# Mutations in a minibinder against Migration and invasion enhancer 1

The target was Migration and invasion enhancer 1: MPSKIEVEYCGTCGHKAQFDELAEKLKEKIPDVELSGREGRRGSFEVTLNDTLVHSKLQTLAFPDYDDVVLAAKEADEGKPPRTKLKQQTITSCIIS

The starting binder was: SPERPAAMMRLEQEIIRLLIEKGAKSKQGDPEKIERLRSLMDEFVEAETEAELKATLDKVKNQ

The two are predicted to dock like this:
């Protein structure tokens, strides 16, 4: 049974770019994934896997680790209980002043 | 004015960048700072004007 992934993201923050990156990786690794994205709340990047919220940028202040999104979806395809938390990106490449 | 998005988008992106950066550093042992940053994320979510975004940015910079 293909996993369903829904992403709410902040369009005005430019987070469509992060959604597109995630979508490319998901389709590459799980070609039959049911993936959708929608513009929503400012600051958001909220990932729902099979109706369970598995990542909230509003709460964690981070984007999810994309490989962990893929892994969680594959675990769900194997019939494992859905996770409620994903690994987070560690971002240290910004300009330090 | 329909031209407002560019200035606000710049503020939004800077606030997001700083919240992510400071949030990542604070997860190494400053739970009170993480909560203050989460409160500032909530403030950012609710901001409606350029002035509110500028105030939020100043608060995030001071964390």
């Amino acid at each position: 049974m293909p996993s369903k992934i829904e992403v709410e993201y902040c369009g005005t923050c430019g987070h469509k770019a992060q959604f597109d990156e995630l979508a490319e990786k998901l389709k590459e690794k799980i070609p039959d994934v049911e993936l959708s994205g929608r513009e929503g709340r400012r600051g958001s990047f909220e990932v729902t896997l099979n109706d369970t919220l598995v990542h909230s940028k509003l709460q964690t202040l981070a984007f999810p680790d994309y490989d962990d999104v893929v892994l969680a979806a594959k675990e769900a395809d194997e019939g494992k209980p859905p996770r409620t938390k994903l690994k987070q990106q560690t971002i240290t490449s910004c300009i330090i002043s | 004015s329909p031209e407002r998005p560019a200035a606000m988008m710049r503020l939004e992106q800077e606030i997001i960048r700083l919240l992510i950066e400071k949030g990542a550093k604070s997860k190494q042992g400053d739970p009170e700072k993480i909560e203050r940053l989460r409160s500032l994320m909530d403030e950012f979510v609710e901001a409606e004007t350029e002035a509110e975004l500028k105030a939020t940015l100043d608060k995030v910079k001071n964390q």

All structures and effects on binding described here were predicted by computation, and none was measured in an experiment.

(1) The first candidate took the starting binder as its parent, with tryptophan in place of Lys27 and glutamine in place of Arg38. Lys27, in helix 1, had hydrogen-bonded to the target's Gln88 and Thr60 backbone; Arg38, in helix 2, had rested against target Gln59 and bonded to its backbone. The pair was predicted to destabilize the complex and was dropped. The backbone bonds survived, tryptophan lay against Thr60, and binder Arg4 reached target Thr12. Losing the Gln88 bond or the Gln59 packing may have outweighed those gains.

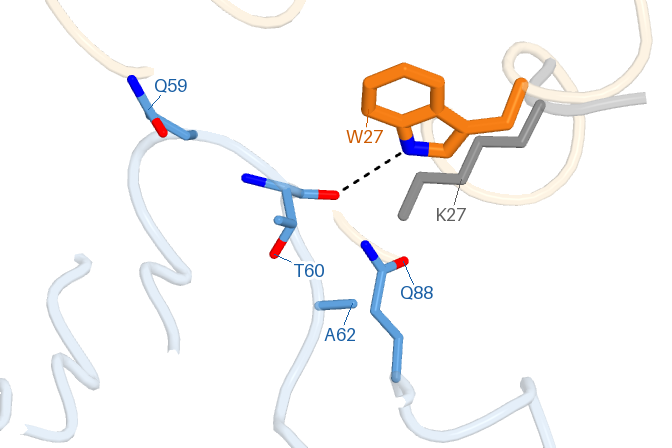
Tryptophan (orange, new) in place of Lys27 (gray, old), with target Gln59, Thr60, Ala62 and Gln88 (blue). Here and below, any dashes link polar atoms that lie close in one sampled model; the discussion ignores those that don't recur across predictions.

(2) Histidine was tried in place of Arg38, the partner of target Gln59. This mutation was predicted to destabilize the complex, so the parent stood. Histidine kept the backbone bond but leaned on target Leu61 instead of Gln59, while binder Ile16 met target His15. These contacts did not clearly explain the penalty.

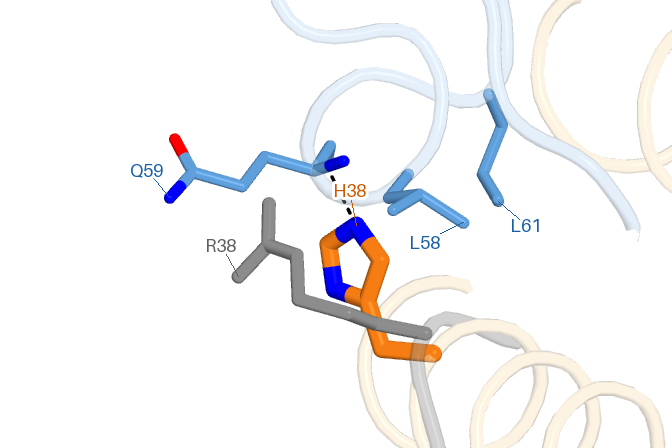
Histidine in place of Arg38, with target Leu58, Gln59 and Leu61.

(3) Arginine in place of Lys27 altered the residue bonded to target Thr60 and Gln88. Predicted stability was about the same, and lysine was retained. Arginine made the same hydrogen bonds, and binder Ile16 gained contact with target Cys13. Either long, positively charged donor apparently suited this site.

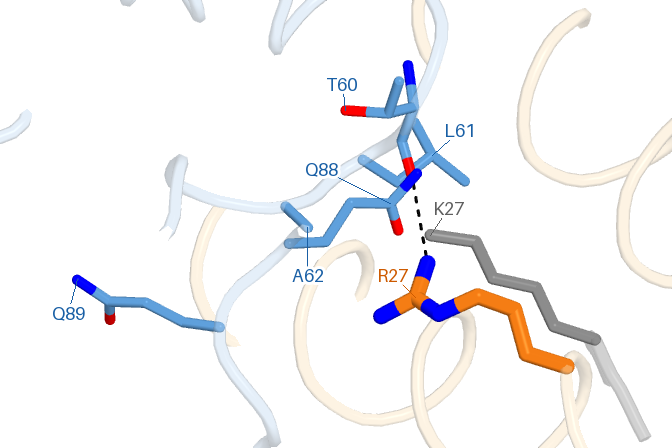
Arginine in place of Lys27, with target Thr60, Leu61 and Gln88.

(4) This candidate carried tyrosine in place of Phe44, a helix 2 residue that lay against target Arg42 and Gly43 and bonded through its own backbone to Arg42. It was predicted to destabilize the complex and was set aside. Tyrosine kept the packing and reached target Cys13, but the hydrogen bond disappeared. Accommodating the added hydroxyl may have shifted the backbone.

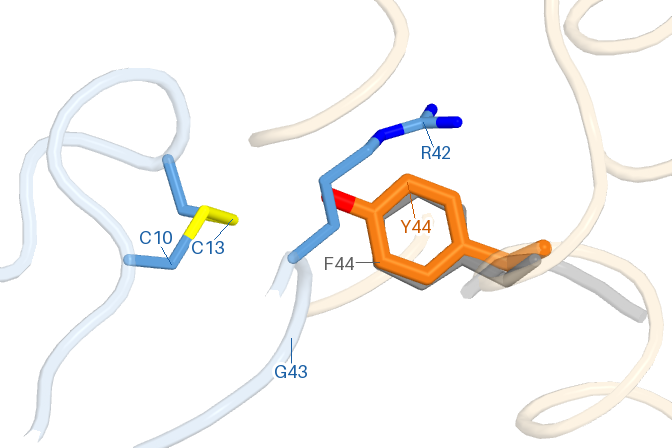
Tyrosine in place of Phe44, with target Cys13, Arg42 and Gly43.

(5) Alanine was put in place of Ile34, a helix 2 residue with no lasting target contact. The complex was predicted to be about as stable as before, and the parent was kept. Alanine made no lasting contact either, so shortening the side chain probably took little from the interface.

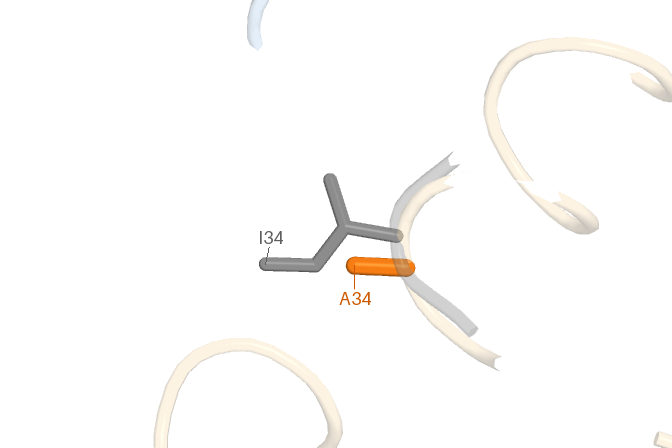
Alanine in place of Ile34, with no target residue near enough to draw.

(6) Aspartate in place of Met8, in helix 1, accompanied tyrosine in place of Arg38. Met8 had only grazed target Arg42, whereas Arg38 had bonded to the target's Gln59 backbone. Together they left predicted stability essentially unchanged, and neither was adopted. Aspartate found no steady partner, and tyrosine lay against target Thr60 and Leu61. Binder Met9 and Ile16 also met target Thr12 and His15, respectively. New packing may have offset the lost bond.

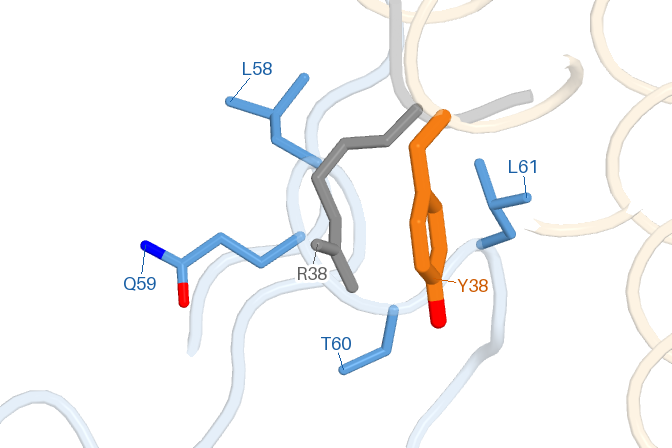
Tyrosine in place of Arg38, with target Gln59, Thr60 and Leu61.

(7) Phenylalanine was put in place of Ile34, which had no lasting target contact. The mutation was predicted to stabilize the complex greatly, and this candidate became the parent. The ring settled against target Thr60 and Leu61, while binder Arg38 moved its hydrogen bond from the backbone of target Gln59 to the side chain. The larger residue probably bridged a gap that isoleucine and alanine could not, burying nonpolar surface.

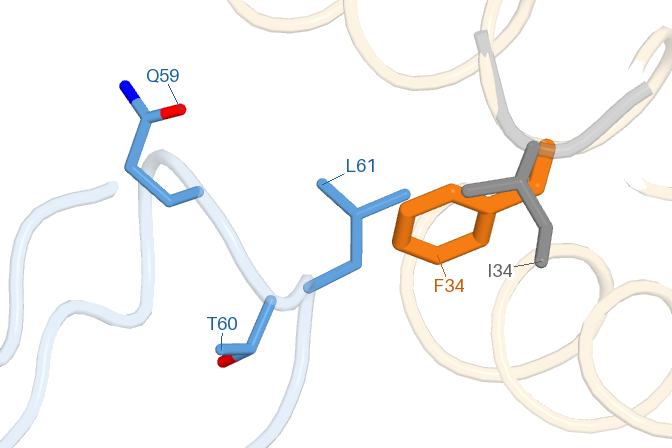
Phenylalanine in place of Ile34, with target Gln59, Thr60 and Leu61.

(8) The next candidate had tryptophan in place of Leu19, a helix 1 residue that only brushed target Leu61. It was predicted to destabilize the complex severely and was discarded. No reliable binding arrangement emerged, so new contacts could not be assigned. The bulky indole may have crowded the interface or the binder's own helices.

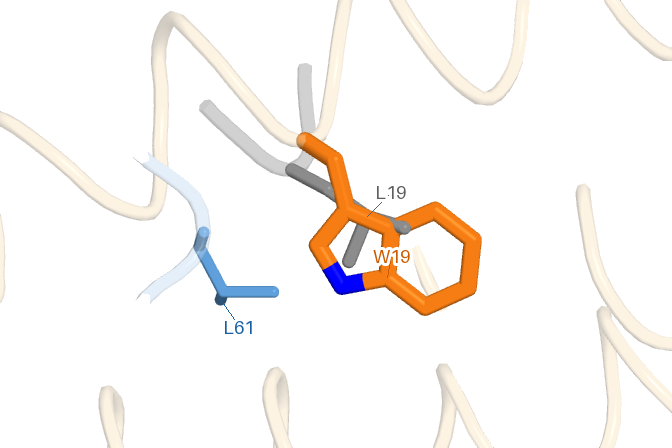
Tryptophan in place of Leu19, with target Leu61.

(9) Tyrosine was introduced in place of Val45, in helix 2, whose backbone hydrogen-bonded to target Arg42. A large destabilization was predicted, and valine stayed. Tyrosine rested on target Arg41, but the Arg42 bond was gone, as was the bond from binder Arg38 to target Gln59. The larger side chain may have displaced this stretch of helix.

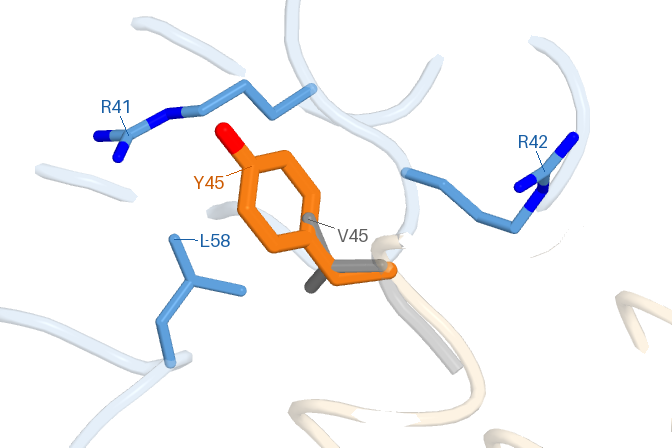
Tyrosine in place of Val45, with target Arg41, Arg42 and Leu58.

(10) Methionine in place of Gly23 added a side chain where helix 1 lightly touched target Leu61. The complex was predicted to be far less stable, and the parent was retained. The binder could not be placed with confidence, leaving the cause uncertain. Glycine may have allowed a close approach that methionine obstructed.

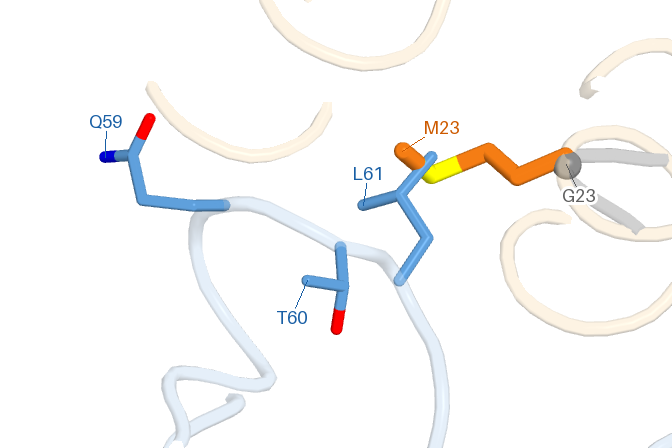
Methionine in place of Gly23, overlaid on the parent's pose, with target Gln59, Thr60 and Leu61.

(11) This candidate combined lysine in place of Gln13 with isoleucine in place of Phe44. Gln13, in helix 1, had skimmed target Thr12 and Cys13, while Phe44 had covered target Arg42 and Gly43. The combination was predicted to destabilize the complex strongly and was dropped. Lysine lay against Cys13; isoleucine kept the backbone bond to Arg42 but lost the ring's packing. The binder also lost hydrogen bonds from Glu12 to target Thr12 and from Arg38 to target Gln59, and Ile16 left target Lys57. Removing the ring plausibly contributed, although neither mutation was tested alone.

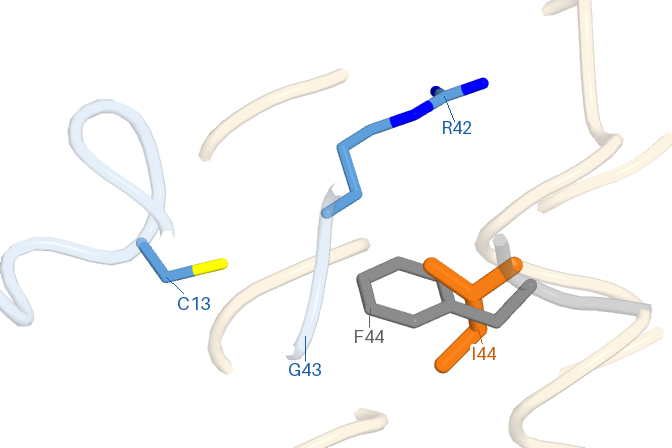
Isoleucine in place of Phe44, with target Cys13, Arg42 and Gly43.

(12) Aspartate in place of Ile16 was paired with alanine in place of Glu46. Ile16, in helix 1, had rested against target His15 and Lys57; Glu46, in helix 2, had only grazed target Arg42. The pair was predicted to stabilize the complex, and both mutations passed into the new parent. Aspartate touched target Cys13, hydrogen-bonded to His15 and formed a salt bridge with Lys57. Alanine remained marginal, and binder Arg38 lost its bond to target Gln59. A carboxylate beside these polar and basic groups was the likelier source of the gain, though this candidate could not separate the mutations.

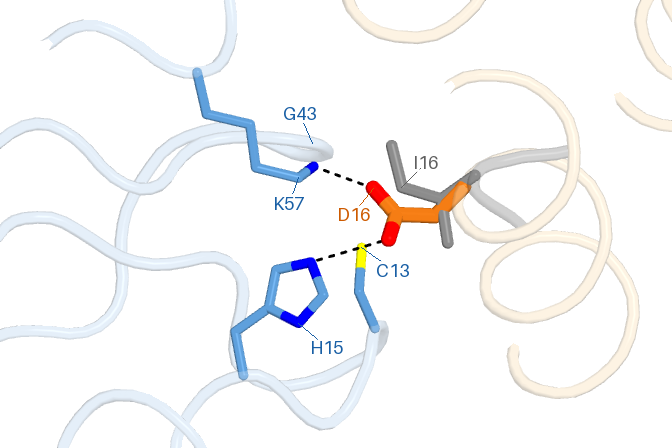
Aspartate in place of Ile16, with target Cys13, His15 and Lys57.

(13) Phenylalanine in place of Asp16 came with glutamate in place of Ala47. Asp16 had engaged target Cys13, His15 and Lys57, and Ala47, in a loop, had bonded through its backbone to target Arg42. The prediction was a strongly destabilized complex, and the parent stood. Glutamate preserved the backbone bond, but phenylalanine merely rested on Lys57. Binder Gln13 lost the parent's hydrogen bond to the target's Thr12 backbone and its contact with Cys13, and binder Phe44 left target Gly43. Loss of the aspartate's polar interactions probably mattered, although glutamate may have contributed.

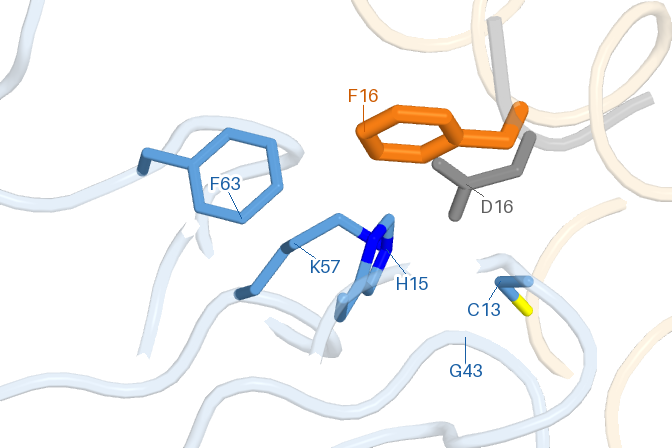
Phenylalanine in place of Asp16, with target Cys13, His15, Lys57 and Phe63.

(14) Leucine alone was tried in place of Asp16, the polar partner of target His15 and Lys57. It was predicted to destabilize the complex, so aspartate remained. Leucine touched target Cys13 and Gly43 but could supply neither the hydrogen bond nor the salt bridge. Binder Gln13 and Phe44 lost the same contacts as in the preceding candidate, although binder Arg38 regained its bond to target Gln59. This single mutation suggested that the site preferred complementary charge to hydrophobic bulk.

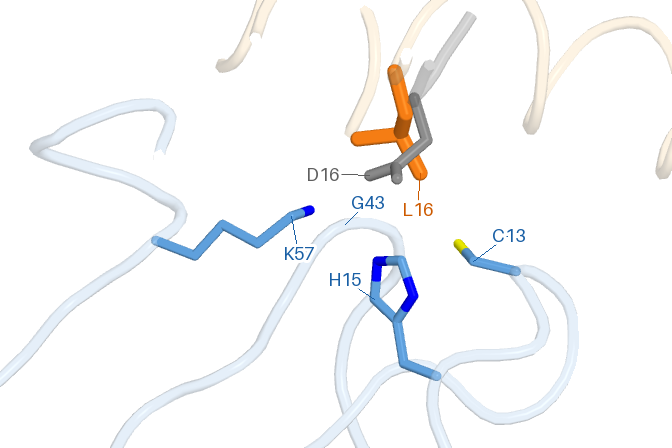
Leucine in place of Asp16, with target Cys13, His15, Gly43 and Lys57.

(15) Helix 1 received alanine in place of Met9 and leucine in place of Ile20. Met9 had lain against target Thr12, and Ile20 against target Lys57 and Phe63. Predicted stability hardly moved, and neither mutation was kept. Alanine scarcely reached Thr12, while leucine retained isoleucine's partners and added target Leu61 and Ala62. A loss and a gain may have cancelled, or both may have mattered little.

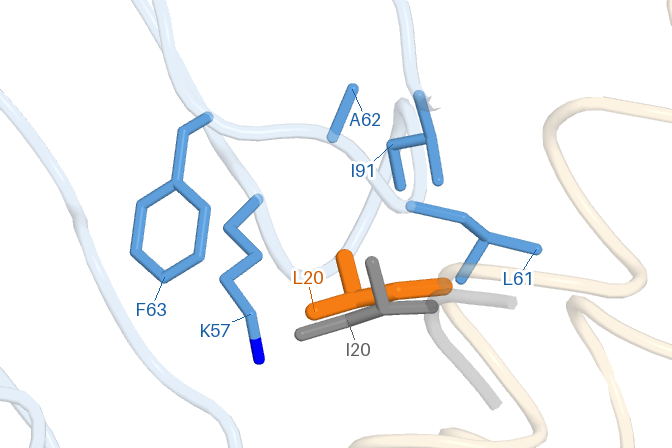
Leucine in place of Ile20, with target Lys57, Leu61, Ala62 and Phe63.

(16) Serine was put in place of Arg38, which in this parent bonded to the target's Leu58 backbone and lay against its Gln59 and Leu61. The mutation was predicted to leave stability about the same, and arginine was retained. Serine only brushed Gln59 and Leu61, suggesting that arginine's contacts brought little net benefit here, perhaps because binder Phe34 also covered Leu61.

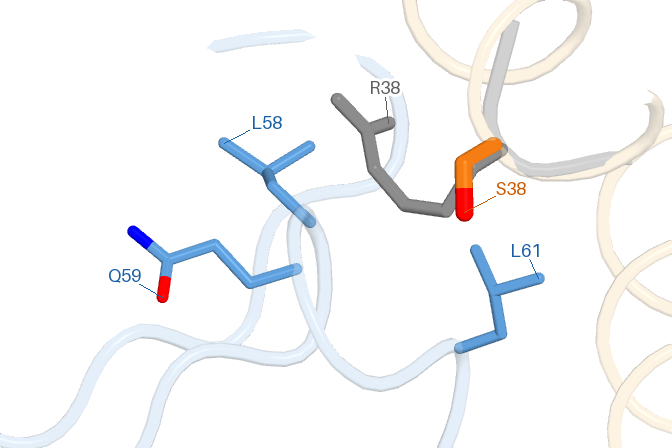
Serine in place of Arg38, with target Leu58, Gln59 and Leu61.

The best design was candidate 12, with aspartate in place of Ile16, phenylalanine in place of Ile34 and alanine in place of Glu46. It was predicted to form a far more stable complex than the starting binder, with a confidently modelled interface.

Its sequence was: SPERPAAMMRLEQEIDRLLIEKGAKSKQGDPEKFERLRSLMDEFVAAETEAELKATLDKVKNQ

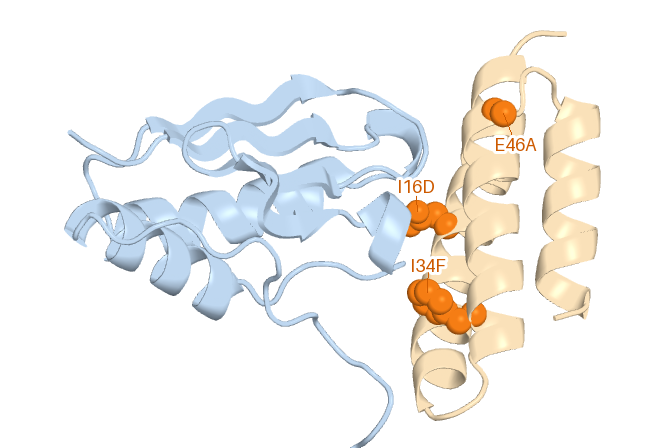
The final complex, with the target pale blue, the binder pale orange and side chains that differ from the start as orange spheres.

Against this target, the predictions favor an aromatic ring at binder position 34, covering target Thr60 and Leu61, and a short acidic side chain at 16, facing target His15 and Lys57. Around target Arg42, they favor keeping the binder's Phe44 ring and the backbone hydrogen bonds from positions 44, 45 and 47; binder Glu12 adds a salt bridge there but was never varied. Binder position 27 accepts lysine or arginine, and 20 appears to accept either isoleucine or leucine. Position 38 depends less on arginine than its contacts suggest, although histidine was unfavorable. The predictions argue against bulky replacements at binder positions 19, 23 and 45, tyrosine at 44, and hydrophobic residues at 16.